Reshaping a minibinder against a Mytilus stanniocalcin-like protein

We start with a 76-residue minibinder that lays two helices across a largely helical surface of its target, a stanniocalcin-like protein from Mytilus. Every structure and binding effect described here is computed, with none measured.

The target sequence, possibly a single domain, is: MTPLRYNMQDVRSECTDWAHNGTCDFYDCFEQRFPCGSSGYALGYGGKYCRKFQQPQFRSLFNAAGQVFLDKMSKCEMDAVLPFYEQQSITCSAEYDMVFKHQEDCYIQSGYCDVVLE

The starting binder is: GRRRKLTKEQEKEIEKKLESFSKPMVKLQKMMFGEFSDDDDDDDDDEIFKPFFKRRKKMMKRVRKRAKKKLIKYYQ

Modelled complex:
């Protein structure tokens, strides 16, 4: 049974704006509000992927359509996490469960199947 | 439906496209989290990540299969 994490900071409009704009700093806000640690989703997975998807040397491995996919994927995942950021408390395992429920849909919505045609 | 038989050359092209897009993504996962192809490795890092990557692997197989179906339709 994973313990509840109560918020350590209030919801900040700057952080919700970052999630809507696809800005990876949102994951730091999430961690500050709900400290799940380096093995939690925000620091250990979502934030790592988000920042790597923005690195020029990684992006250069993709054509233009692939780079659009990377951006859409990052935004889709942050949009999926945002409702959890806005709650008063979470379990750190619930964050991972939510990602699994939406991760496949994010790949499809972000155009994975269309990018392979390019 | 309108399904036509693919040539061997078309099948090769489809696998090439799927692999070329997925290759940087697989390399990224290996660089960030290490290799998880051996489920029995004793890295003891974090029990949370082992079930996560198993579920992710199944999900990526479904996504790849869907992308392959779309490529097949494109060549038909």

On the binder's first helix, F21, P24, M25, L28, M32 and F33 meet a target surface rich in aromatic rings. The second helix adds hydrophobic contacts of its own, along with hydrogen bonds from R56 and salt bridges from R55, R62 and K70. We compare each candidate with the reference, meaning the best design so far, and carry its mutations forward only when it takes over that role.

1. We begin with M25E+M59D. Binder M25, on the first helix, rests against target F53 and F62, while M59, on the second, lies along target Q103, E104 and Y107. Once these mutations are introduced, the predicted interaction weakens sharply. No reliable pose emerges. Burying a carboxylate among aromatic rings is probably costly, as is placing one beside a glutamate, but we cannot separate the two effects.

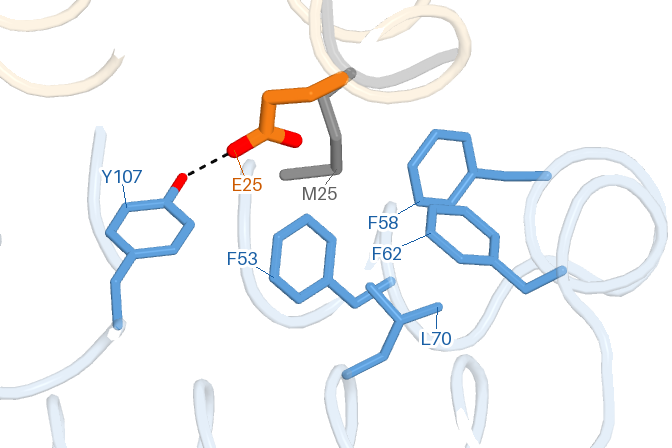
M25E beside target F53, F62 and Y107, with the old side chain gray, the new one orange and target residues blue. The close-ups each come from a single predicted structure, whose polar contacts are dashed; the discussion ignores those that don't recur across predictions.

2. Next comes L18I+F49A+R55Y. Binder L18 grazes target V116, F49 covers target G44 and Y45, and R55 pairs with target D97 while leaning on target F100. For this variant, predicted binding stays about the same. A49 has no steady partner, and Y55 trades the salt bridge for packing against target Y96, D97 and F100. I18 brushes target Y112 and V116. Either the lost contacts matter little or the new ones offset them.

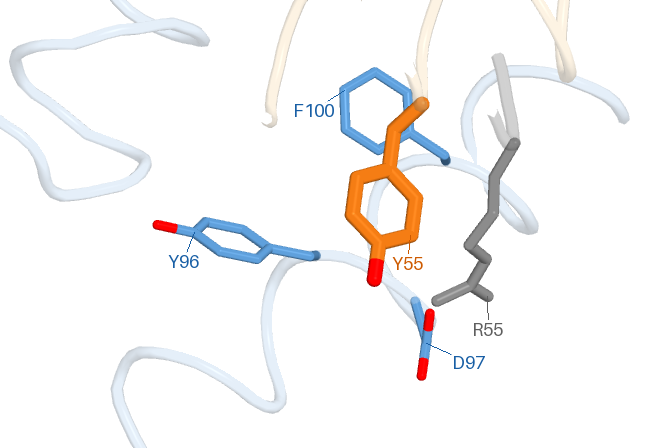
R55Y with target Y96, D97 and F100.

3. F52Y+F53I changes neighbouring rings on the second helix. Both touch target Y45, and binder F52 also reaches target Y96 and F100. The variant is predicted to bind about equally well. Y52 keeps target Y96 and F100, I53 makes no lasting contact, and binder F49 also lets go of target Y45. Packing from this helix onto that tyrosine therefore looks negotiable.

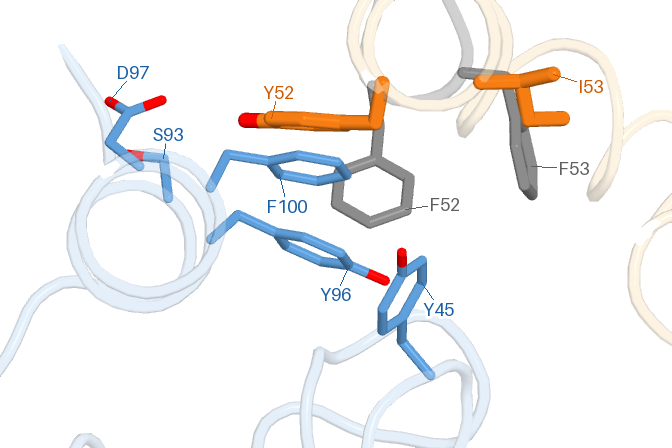
F52Y+F53I with target Y45, Y96 and F100.

4. In D46I+R55K, binder D46 has no regular target partner, while R55 holds its salt bridge to target D97. Predicted affinity comes out roughly level. I46 stays out of contact, and K55 keeps target F100 but loses the bridge. That ion pair seems to contribute little, as is common where water competes for the charges.

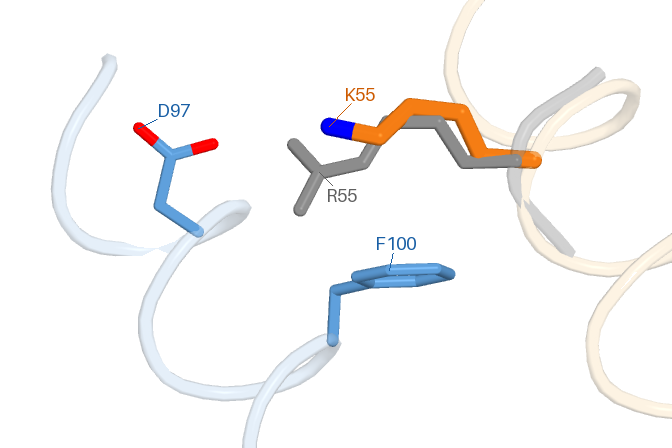
R55K with target D97 and F100.

5. Now consider L28I+A67F. Binder L28 sits among target Y49, K52, F53 and F58, and A67 lies against target Y112 and C113. It would seem that the pair leaves predicted affinity lower. With no dependable pose, we can only suggest causes: isoleucine branches nearer the backbone and may fit poorly, or phenylalanine may overcrowd a space that suits a methyl group.

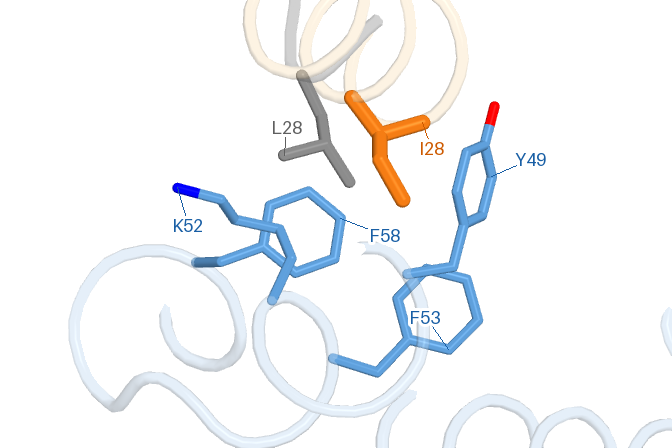
L28I among target Y49, K52, F53 and F58.

6. F21L+M25A alters successive turns of the first helix. Binder F21 contacts target F62, F69, Y112, V115 and V116, and M25 contacts target F53 and F62. With both mutations in place, the modelled interaction becomes much weaker. The binder finds no convincing placement. Shrinking both side chains may leave this hydrophobic patch underfilled, although neither mutation can be blamed alone.

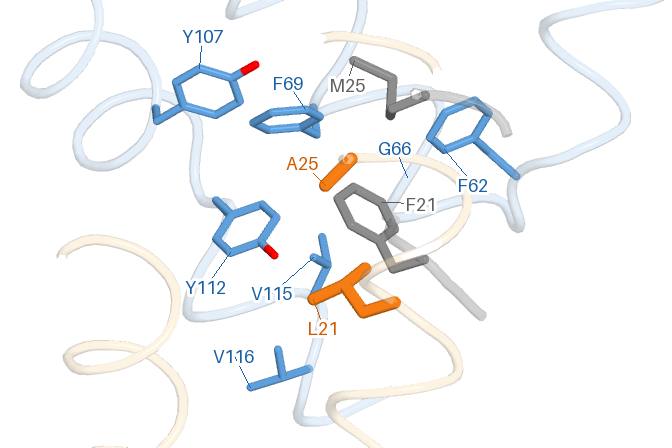
F21L+M25A with target F62, F69, Y112 and V115.

7. M25L+M32V replaces two methionines. Binder M25 touches target F53 and F62, and M32 touches target K48, Y49 and K52. For this variant, predicted binding improves, and it becomes the reference. L25 adds target F69 and Y112, V32 keeps the old partners, and binder M31 now meets target K52 and F58. Less flexible hydrophobic side chains may settle in at lower cost, though the credit belongs to the pair.

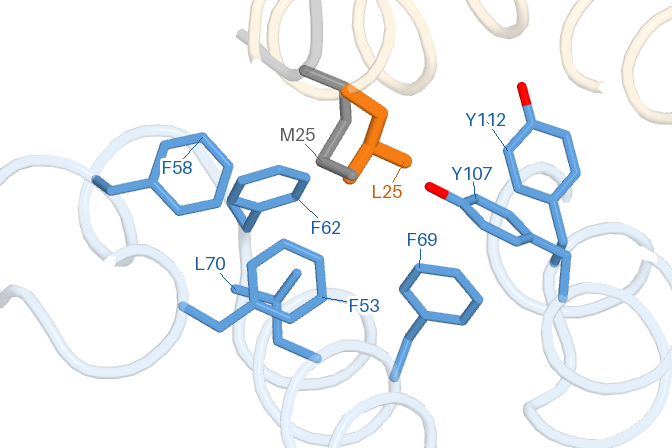
M25L among target F53, F62, F69 and Y112.

8. On that background we try F52M+F53Y+R66A. Binder F52 lies on target Y96 and F100, binder F53 on target Y45, and R66 on target I108 and C113. This variant is expected to bind worse. M52 keeps its partners and adds target Y45, but Y53 loses steady contact and A66 only skims its neighbours. The first helix also sheds some packing. Losing the arginine's long aliphatic stem is one plausible contributor.

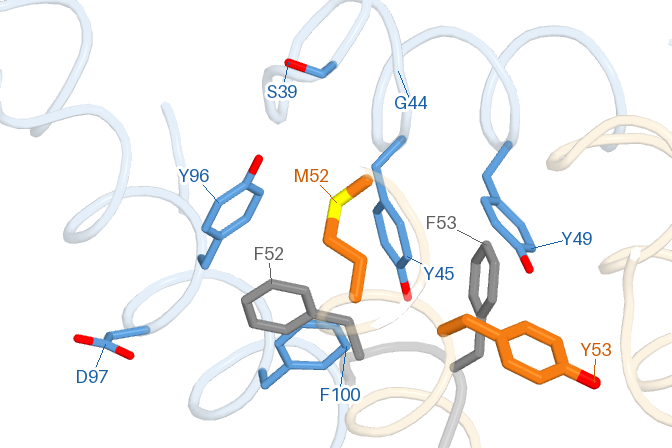
F52M+F53Y with target Y45, Y96 and F100.

9. K17R+F21L takes us back to the first helix. Binder K17 lightly touches target V116 and L117, and F21 fills the patch around target F62, F69 and Y112. The prediction is a gain in affinity, and both mutations join the reference. R17 hydrogen-bonds to the backbone of target V116 and L117, while L21 retains every partner except target F69. The new bonds may explain the gain. Leucine is evidently acceptable at 21 here, which casts suspicion on M25A, or the combined loss of bulk, in candidate 6.

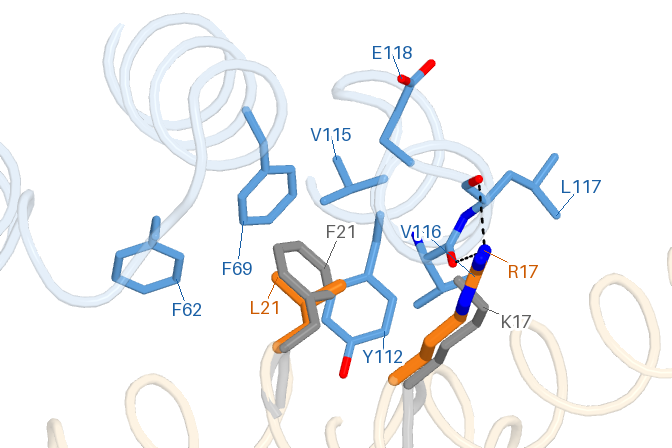
K17R+F21L with target F62, Y112, V116 and L117.

10. With F52N+Y74H, we change binder F52, which touches target Y45, Y96 and F100, and Y74, which touches target L117. These mutations appear to leave computed affinity about where it was. N52 still meets target Y96 and F100, and H74 still meets target L117. Binder R55 and R56 gain polar contacts as the first helix loses some packing. Position 52 apparently does not require a ring.

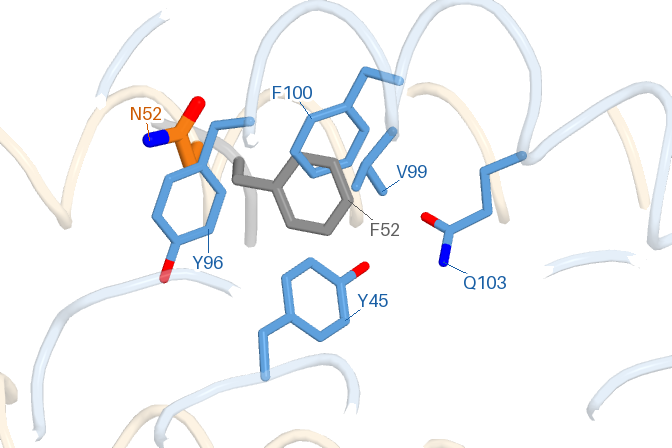
F52N with target Y45, Y96 and F100.

11. Next is I48K+M59I. Binder I48 now rests on target S39, and M59 on target Q103, E104 and Y107. Once the pair is introduced, the predicted interaction is essentially unaltered. Both new side chains keep those contacts, I59 adds target F100, and binder R55 regains its bridge to target D97. Another hydrophobic residue seems able to do the methionine's job.

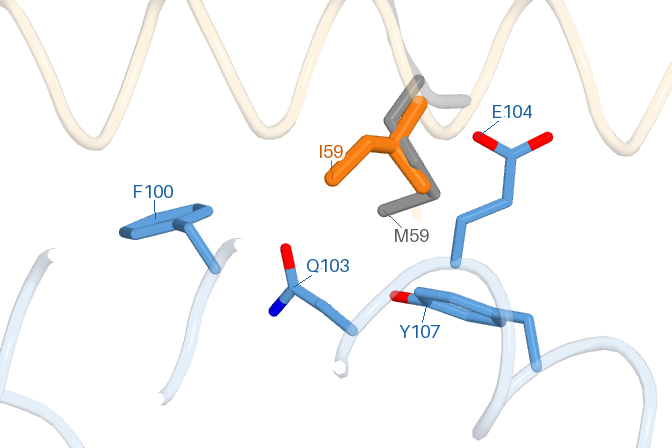
M59I with target F100, Q103, E104 and Y107.

12. K70M+L71I lies near the end of the second helix. Binder K70 touches target C113 and forms a salt bridge with target D114, while L71 covers target V116 and L117. For this variant, predicted binding deteriorates greatly. M70 contacts target I108 and C113 but cannot form the bridge, and I71 adds target C113. Far along the helix, binder I48 and F49 lose contacts. The missing charge or the altered branching may shift how the whole helix sits.

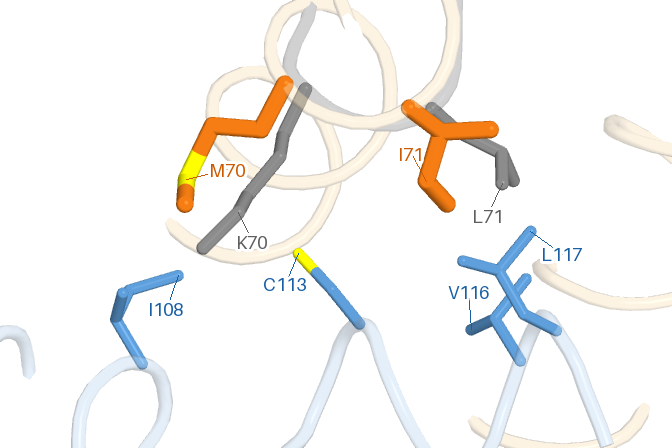
K70M+L71I with target I108, C113, V116 and L117, the old binder overlaid on the new pose.

13. Now take D46Y+F52Y+R55G. Binder D46 has no steady partner, F52 meets target Y45, Y96 and F100, and R55 leans on target F100. The variant should bind about equally, according to the prediction. Y52 gives up target Y45 and hydrogen-bonds to target D97, while Y46 and G55 make no lasting contact. Again, the side chain at 55 looks dispensable, though the new bond may compensate.

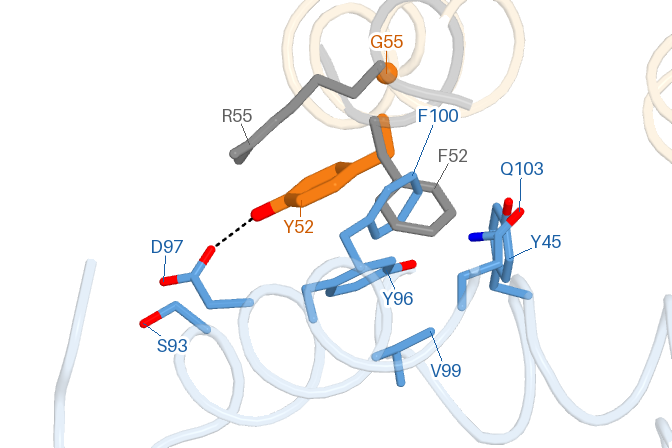
F52Y+R55G with target Y96, D97 and F100.

14. L18M+L21A+L71Q involves three binder residues around target V116. L18 grazes it, L21 also contacts target F62, Y112 and V115, and L71 also contacts target L117. The result is a large loss of predicted affinity, and no trustworthy pose remains. A smaller residue at 21 and a polar one at 71 plausibly strip hydrophobic cover from both sides of this patch.

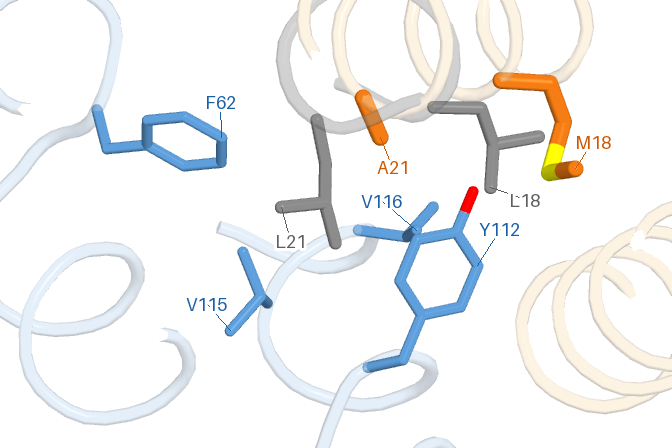
L18M+L21A with target F62, Y112, V115 and V116.

15. In L18F+R56L, binder L18 just reaches target V116, while R56 lies against target Y49 and hydrogen-bonds to target Y107. It would seem that these mutations leave predicted affinity far lower. The binder's placement becomes uncertain. Leucine cannot supply the arginine's hydrogen bond, which is a likely cost, although the larger ring at 18 could also interfere.

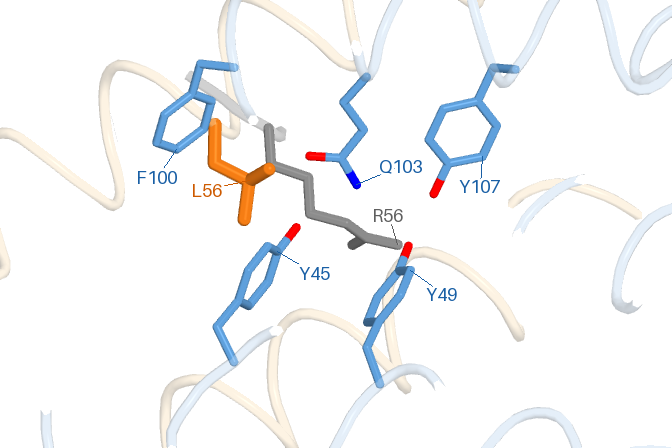
R56L with target Y45, Y49 and Y107.

16. We turn to R17H+Q29I+R55K. Binder R17 bonds to the backbone of target V116 and L117, Q29 brushes target Y49, and R55 touches target F100. Once all three are introduced, the computed interaction weakens severely, with no well-defined pose. Since R55K is tolerated in candidate 4, suspicion falls on the others. Histidine may be too short to reach the target backbone, but Q29I cannot be cleared.

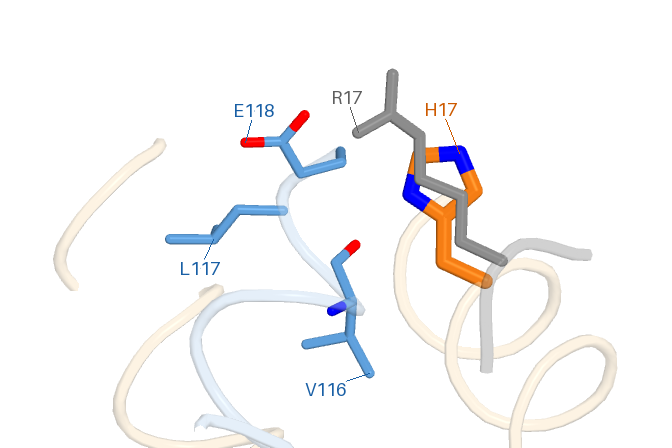
R17H with target V116, L117 and E118.

17. R56Q+A67L changes binder R56, the partner of target Y49 and Y107, and A67, which sits against target Y112, C113 and V116. For this variant, expected binding falls steeply, and there is no credible pose to inspect. Glutamine lacks arginine's reach and charge, and leucine may crowd position 67. Both ideas agree with candidates 5 and 15, though none of these isolates either position.

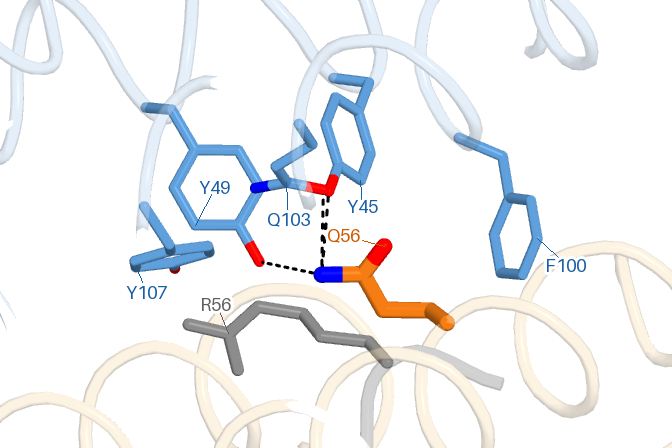
R56Q with target Y45, Y49 and Y107.

18. R17S+F33Y touches both ends of the first helix's binding face. Binder R17 bonds to the backbone of target V116 and L117, and F33 lies on target G44, Y45, K48 and Y49. This variant is predicted to bind far worse. S17 touches target V116 without the hydrogen bonds. Y33 bonds to the backbone of target G44 but leaves target Y45, and binder L25 and F49 lose some packing. The lost bonds, a shift to accommodate the hydroxyl, or both could be responsible.

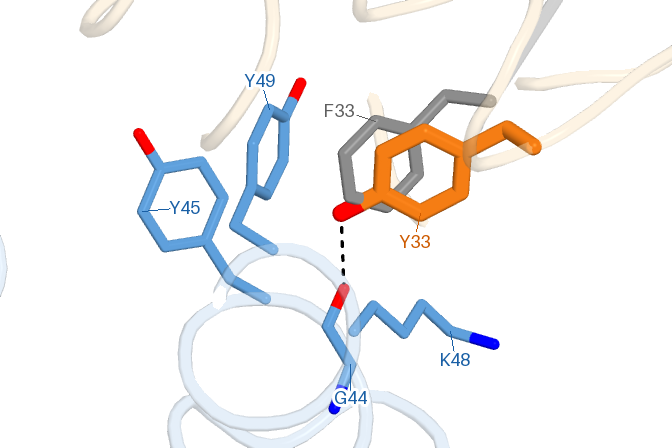
F33Y with target G44, Y45, K48 and Y49.

19. In S22Y+D39N+M60L, binder S22 skims target Y112, D39 sits in a loop without steady target contact, and M60 rests on target Y107. Predicted affinity rises, and this candidate becomes the reference. Y22, N39 and L60 behave much like their predecessors, while binder L21 loses target V116 and L25 loses target F53. The contacts do not explain this gain.

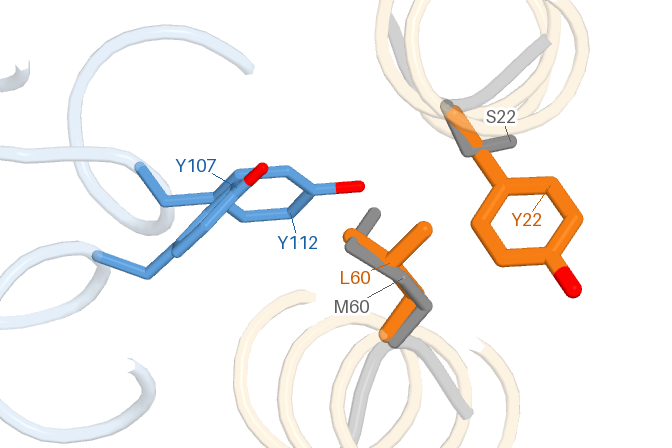
S22Y+M60L with target Y107 and Y112.

Candidate 19 is the best design overall. It carries K17R+F21L+S22Y+M25L+M32V+D39N+M60L, its interface is modelled with confidence, and it is predicted to bind far better than the start.

Its sequence is: GRRRKLTKEQEKEIEKRLESLYKPLVKLQKMVFGEFSDNDDDDDDDEIFKPFFKRRKKMLKRVRKRAKKKLIKYYQ

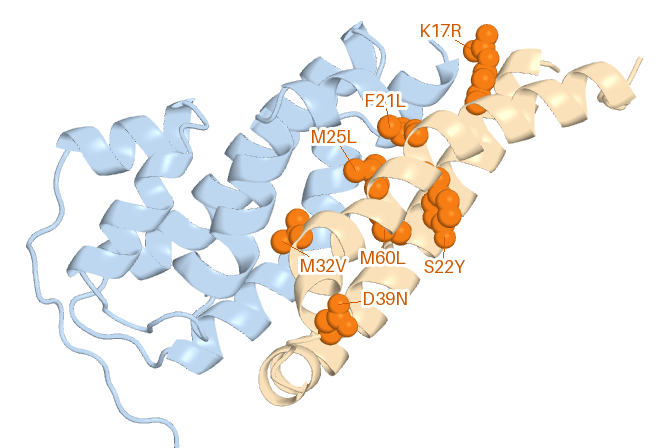
The whole final complex, with the target pale blue, the binder pale orange and side chains that differ from the start as orange spheres.

So what does this target want? Because the mutations come in groups, our lessons about single positions are inferences. On the binder's first helix, the predictions favor a continuous hydrophobic ridge: leucines at 21 and 25 against target F62 and Y112, followed by L28, V32 and F33 around target Y49. They also favor arginine at 17, where it can hydrogen-bond to the backbone of target V116 and L117.

On the second helix, they favor R56 bonding to target Y107, hydrophobic residues at 59 and 60, and a small alanine at 67. Beyond those, they favor K70 beside target D114 and L71 over target V116 and L117. Binder positions 46, 48, 49, 52 and 55 appear more forgiving, even though several touch the target.

The predictions argue against acids at binder positions 25 and 59, alanine at 21 or 25, bulk at 67 and a polar residue at 71. Every candidate that gives up arginine at 17 or 56 also fares far worse. The favored binder fills the target's aromatic surface with well-sized hydrophobic side chains and keeps those long polar ones within reach of their partners.